An arginine on one strand of the target stood out at this site: in the starting complex, a phenylalanine, a tyrosine and a glutamate from the nanobody all converged on it. The target was a putative bacterial toxin of the PIN family, from a toxin-antitoxin system. Every structure and every effect on binding described here came from computation, not from an experiment.

Target sequence: MLKVVLDANIFVSAVLKPHSDLAKIFELVKEDKIKLILSDDILSEIRTVLLYPKIRKRHRRTPKEIHTFLKKTVRVSIVASGGTKVEEIKDDQEDNKYLSAALEGKADFIISGDHHLKDLKIFHGIRILDPSTFLKLMAKSVEK

Starting nanobody (VHH): EVQLVESGGGLVQAGGSLRLSCVASGITLSELSNAWYRQPPGNERDWVATIFVDEIYYADSVKGRFTVSRDNAKNTLYLQMNSLEPEDTATYYCWDLLNRIWGQGTLVTVSS

Numbering runs sequentially along each chain rather than by an antibody scheme. The arginine was target R127. In the binder's CDR2, E55 formed a salt bridge with it, Y57 hydrogen-bonded to it while lying against target K121 and I122, and F52 touched it along with the hydrophobic target residues F109, L129 and L137. Binder T50 also met target I122, framework W47 covered target I122, H124 and G125, and L32 in CDR1 rested on target L137. In CDR3, L97 lay against target L2, D108 and F109, while R100 touched target M1 and paired with target D108.

The first candidate carried Y57E in CDR2, and the predicted consequence for complex formation was a loss. The tyrosine had spread its ring across target K121, I122 and R127, whereas the glutamate variant could not be placed reliably. An acid beside a lysine and an arginine looks attractive on paper, but charge apparently did not make up for the ring.

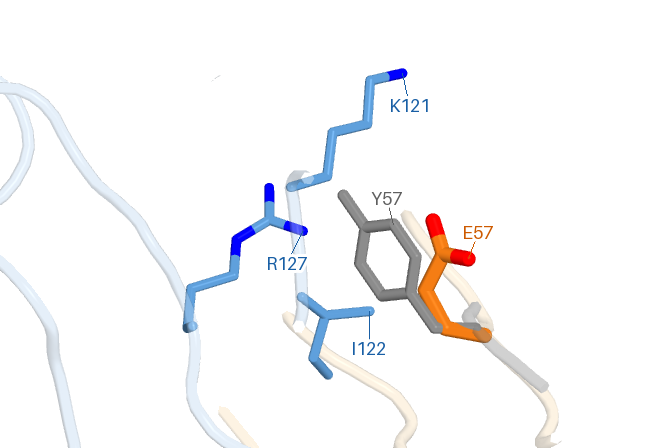
Y57E beside target K121, I122 and R127, with the old side chain in gray, the new one in orange and target residues in blue. Throughout, dashed lines are the polar contacts of just the one model drawn; the description keeps to bonds found in a majority of the models.

With L32Y in CDR1 and T50I in CDR2, the binder was predicted to hold the target less strongly. L32 had touched target L137 and T50 target I122, and no trustworthy pose emerged once both were enlarged. Crowding was a possible cause, though neither swap could be blamed individually.

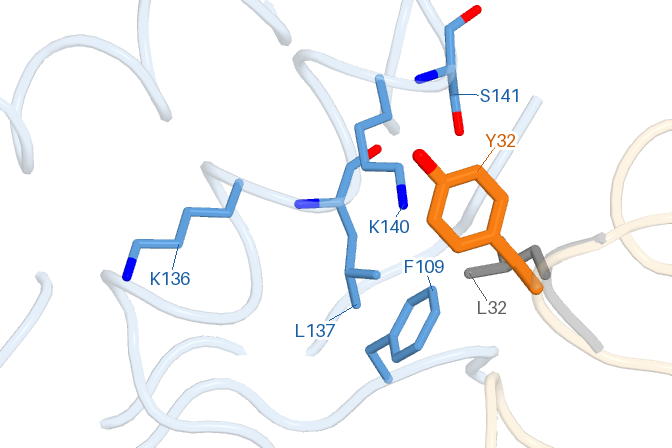
L32Y, with the variant laid onto the earlier design's pose, near target F109, K136, L137, K140 and S141.

The CDR3 pair L97Q and R100Q was expected to strengthen the complex greatly. Q97 stayed against target D108 and F109 and added hydrogen bonds to the side chain and backbone of D108, which a leucine side chain cannot make. Q100 traded the salt bridge to D108 for a hydrogen bond, lay against target M1 and L2, and no longer put a positive charge near target K3. Elsewhere, binder L98 reached target L137, and binder Y57 lost its hydrogen bond to R127. Neutral amides plausibly suited an acid with a lysine so close by. Both swaps were carried forward in the best design so far.

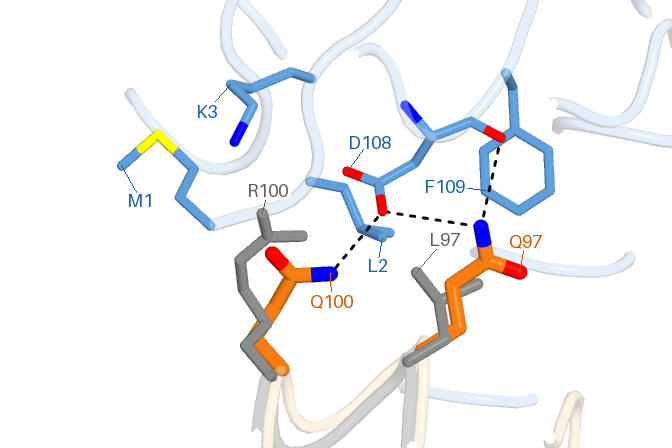
L97Q and R100Q with target M1, L2, K3, D108 and F109.

L98F, also in CDR3, made the binder more potent in the model than the best design so far. The leucine had reached only target L137, but the phenylalanine spanned target L2, F109, L137 and S141, and binder L32 picked up target K140 and S141. The larger ring probably filled a mostly hydrophobic patch between the target's N-terminus and its C-terminal helix. This swap was kept.

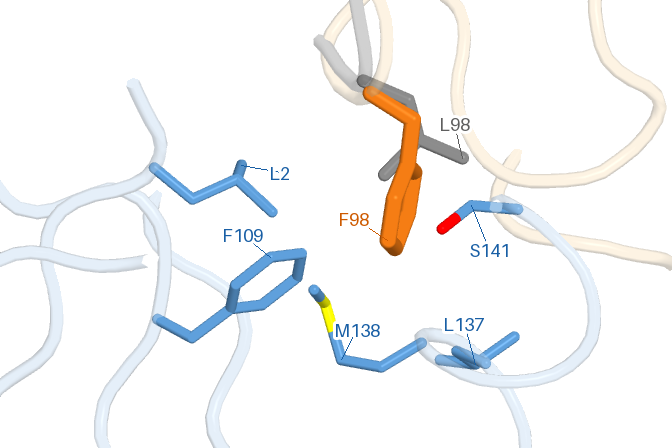
L98F among target L2, F109, L137, M138 and S141.

For T50N in CDR2 together with F98Y, the computed effect on complex formation was a loss. N50 sat more firmly on target I122 than the threonine had, but Y98 held only target S141, giving up L2, F109 and L137. Binder F52 also slipped off target L129 and L137, and new contacts, including a salt bridge from binder D54 to target R127, did not compensate. The hydroxyl may have been unwelcome in a greasy patch, although the two swaps were not separated.

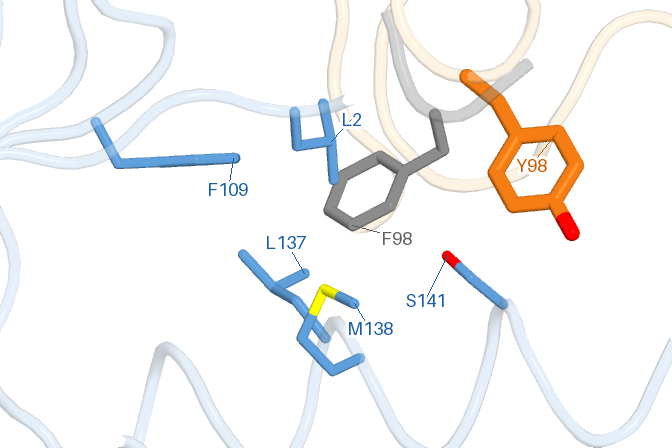
F98Y with target L2, F109, L137, M138 and S141.

Given Y57F alone, the nanobody was predicted to bind far less strongly. In the best design so far, Y57 lay on target K121, I122 and R127 and once again showed its hydrogen bond to R127. Phenylalanine lacks the hydroxyl for that bond, but the variant had no dependable pose, so the contacts could not establish why the drop was so large.

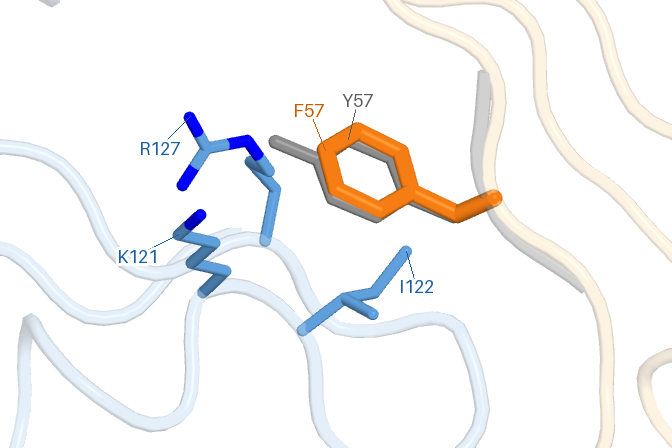
Y57F, with the variant superimposed on the earlier design's pose, beside target K121, I122 and R127.

I56P in CDR2 combined with Q97L was expected to weaken the complex severely. Position 56 had no lasting contact with the target before or after. Position 97 lost its hydrogen bonds to target D108, and the binder adopted a different pose, with L97 against target D40, L43 and S44. Either the missing amide or a proline-induced change in the CDR2 backbone could have upset the original arrangement.

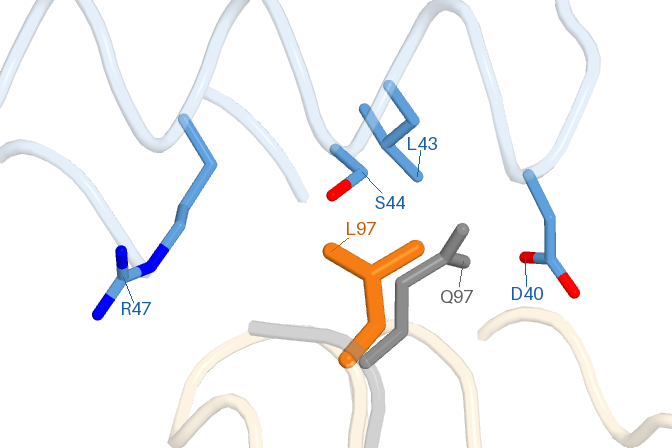
Q97L, with the old binder laid onto the new pose, near target D40, L43, S44 and R47.

Q97L and Q100R, which restored the starting residues at those positions, left the binder far less potent in the prediction. Both glutamines had hydrogen-bonded to target D108, and without them the model found no convincing placement. That supported the value of the pair even with F98 present, without showing which glutamine mattered more.

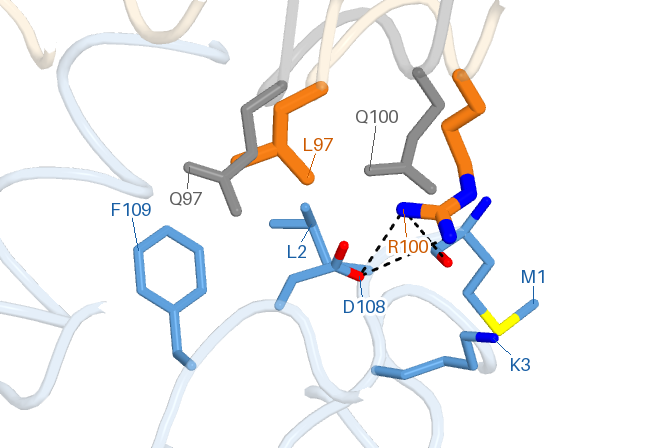
Q97L and Q100R with target M1, L2, K3, D108 and F109.

Next came Y57I, and its modelled consequence for the complex was a loss. Where the tyrosine had covered target K121, I122 and R127, isoleucine touched only I122, and binder F52 lost target F109 as well. A short, branched side chain seemed unable to reach across this surface as a flat ring did, despite being hydrophobic.

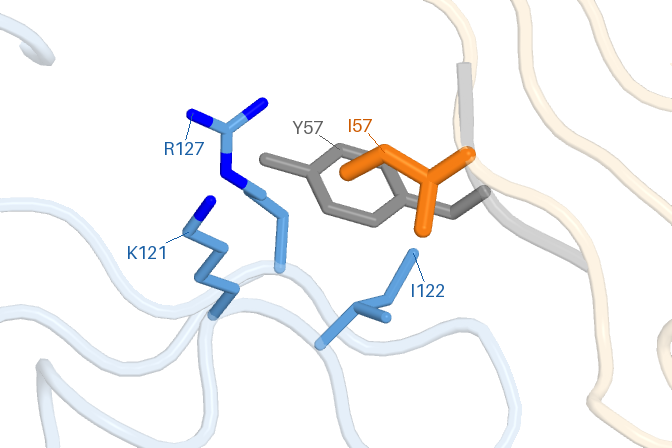
Y57I beside target K121, I122 and R127.

When F52W in CDR2 was paired with W95K in CDR3, predicted binding became much weaker. F52 had nestled among target F109, R127, L129 and L137, while W95 had only grazed target D108. The candidate gave no reliable pose. The indole may have been too bulky at 52, or the lysine may have removed support for CDR3.

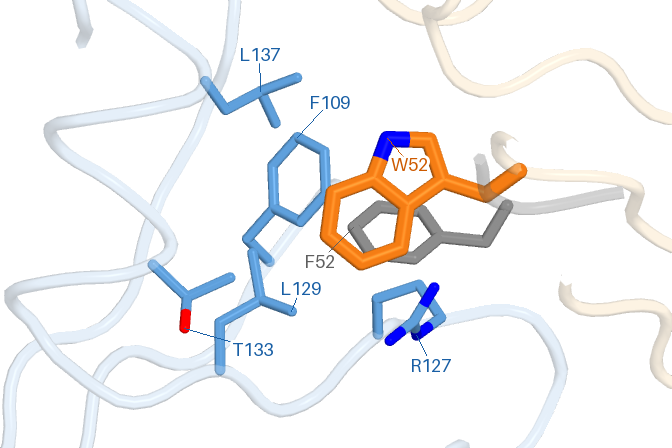
F52W with target F109, R127, L129, T133 and L137.

Q97P with Q100R was expected to leave the complex far weaker. Proline made only glancing contact with target L2 and D108, and the hydrogen bonds from position 97 disappeared. R100 regained its salt bridge to D108 and hydrogen-bonded to the backbone of target M1, but again sat near the positive charge of target K3. A restored salt bridge evidently was not enough to carry this combination.

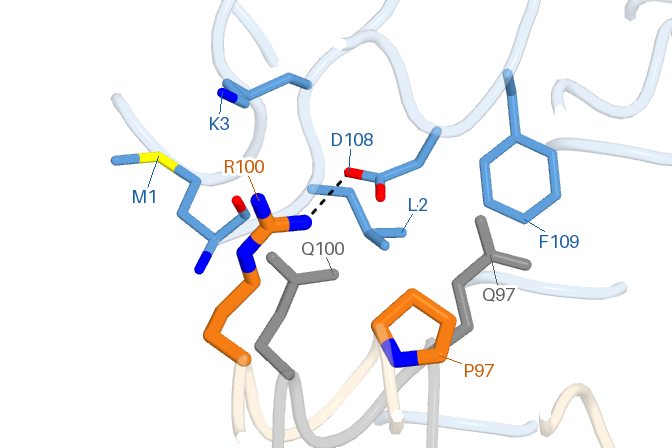
Q97P and Q100R beside target M1, L2, K3, D108 and F109.

F52Y lowered the binder's computed potency relative to the best design so far. The tyrosine kept target R127 but lost F109, L129 and L137, and binder Y57 no longer lay against R127. A new salt bridge between binder E31 and target K144 did not offset this. Since only a hydroxyl was added, the likely explanation was the cost of burying a polar group among hydrophobic side chains.

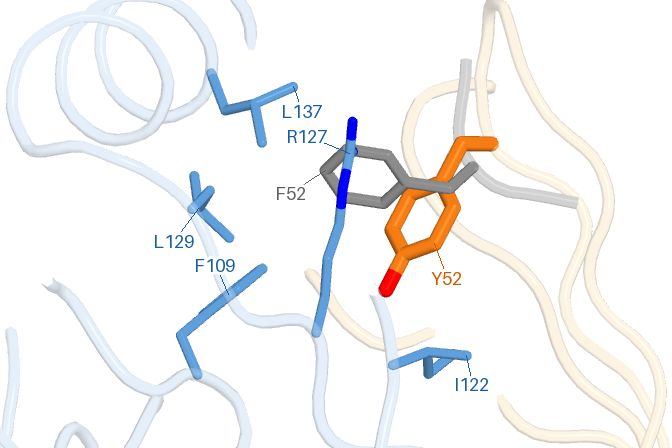
F52Y among target F109, I122, R127, L129 and L137.

For T50E and W95R, the predicted result was a large loss in complex formation. T50 had only brushed target I122, as W95 had target D108, yet the doubly swapped binder could not be positioned with confidence. Such light contacts explained little, though new charges at the base of the loops may have been hard to accommodate.

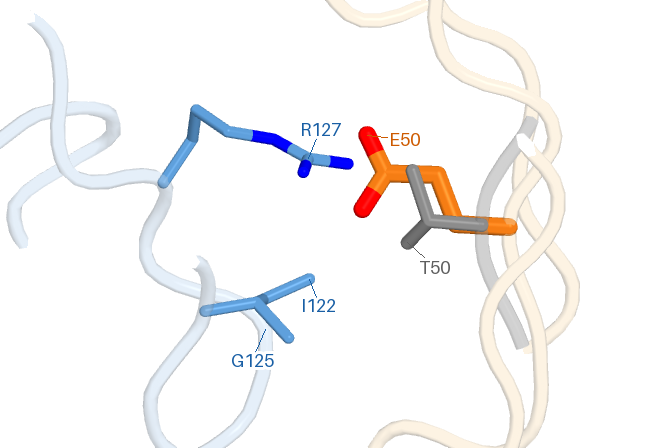
T50E near target I122, G125 and R127.

With E31P in CDR1 and Y57F together, the binder was predicted to grip the target more strongly, and both swaps were kept. F57 retained the ring contacts with target K121, I122 and R127 without the hydrogen bond, and position 31 had no stable target contact as either residue. Y57F alone had fared far worse on the same background, so the proline made the difference between those two candidates. The contacts did not explain how. Stiffening of CDR1 was one possibility, and E31P was never tried by itself.

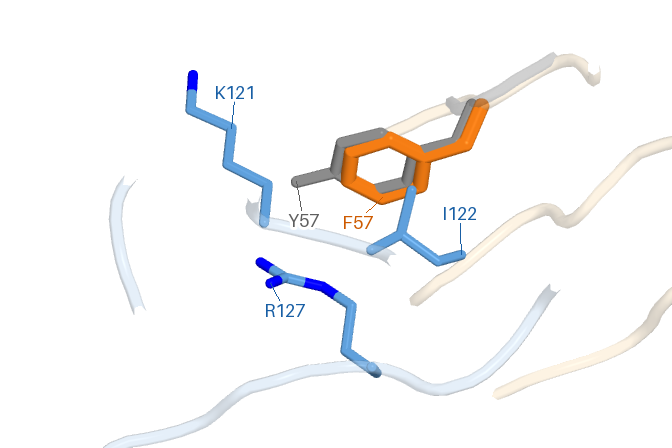
Y57F with target K121, I122 and R127.

L32F with F98G rendered the binder less potent in the model than the best design so far. Glycine surrendered everything F98 had touched on target L2, F109, L137 and S141. Position 32 shifted from target K140 and S141 to L137, and binder T50 settled on target I122. The new ring in CDR1 apparently could not replace the one removed from CDR3, although the separate effects were unknown.

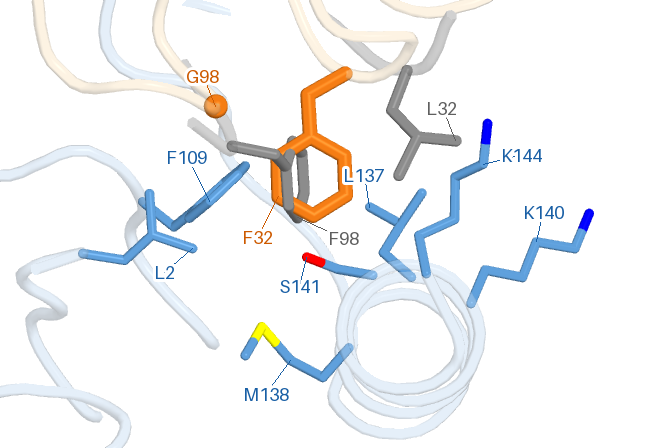
L32F and F98G with target L2, F109, L137, K140 and S141.

The best design overall carried E31P, Y57F, L97Q, L98F and R100Q. It was predicted to bind far better than the starting nanobody, with a confidently modelled interface.

Final sequence: EVQLVESGGGLVQAGGSLRLSCVASGITLSPLSNAWYRQPPGNERDWVATIFVDEIFYADSVKGRFTVSRDNAKNTLYLQMNSLEPEDTATYYCWDQFNQIWGQGTLVTVSS

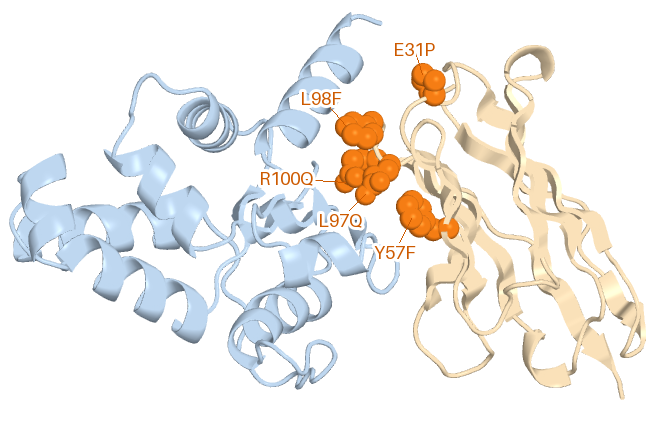
The whole final complex, with the target in pale blue, the binder in pale orange and the side chains that differ from the start as orange spheres.

Taken together, the predictions favored phenylalanine at binder positions 52 and 98, covering the hydrophobic surface around target F109 and L137, and glutamines at 97 and 100, offering neutral hydrogen bonds to target D108. At 57 they favored an aromatic ring across target K121, I122 and R127, either tyrosine or, only in the company of P31, phenylalanine. Binder L32 lay along the target's C-terminal helix, while W47 on the loop around target I122 and the E55 salt bridge to target R127 were retained without being tested.

The predictions argued against a hydroxyl on the ring at 52 and against glutamate or isoleucine at 57. From paired swaps, and so with less certainty about each, they also disfavored tryptophan at 52, tyrosine or glycine at 98, leucine or proline at 97, arginine at 100 near target K3, aromatic rings at 32, proline at 56, and charged side chains at 50 or 95.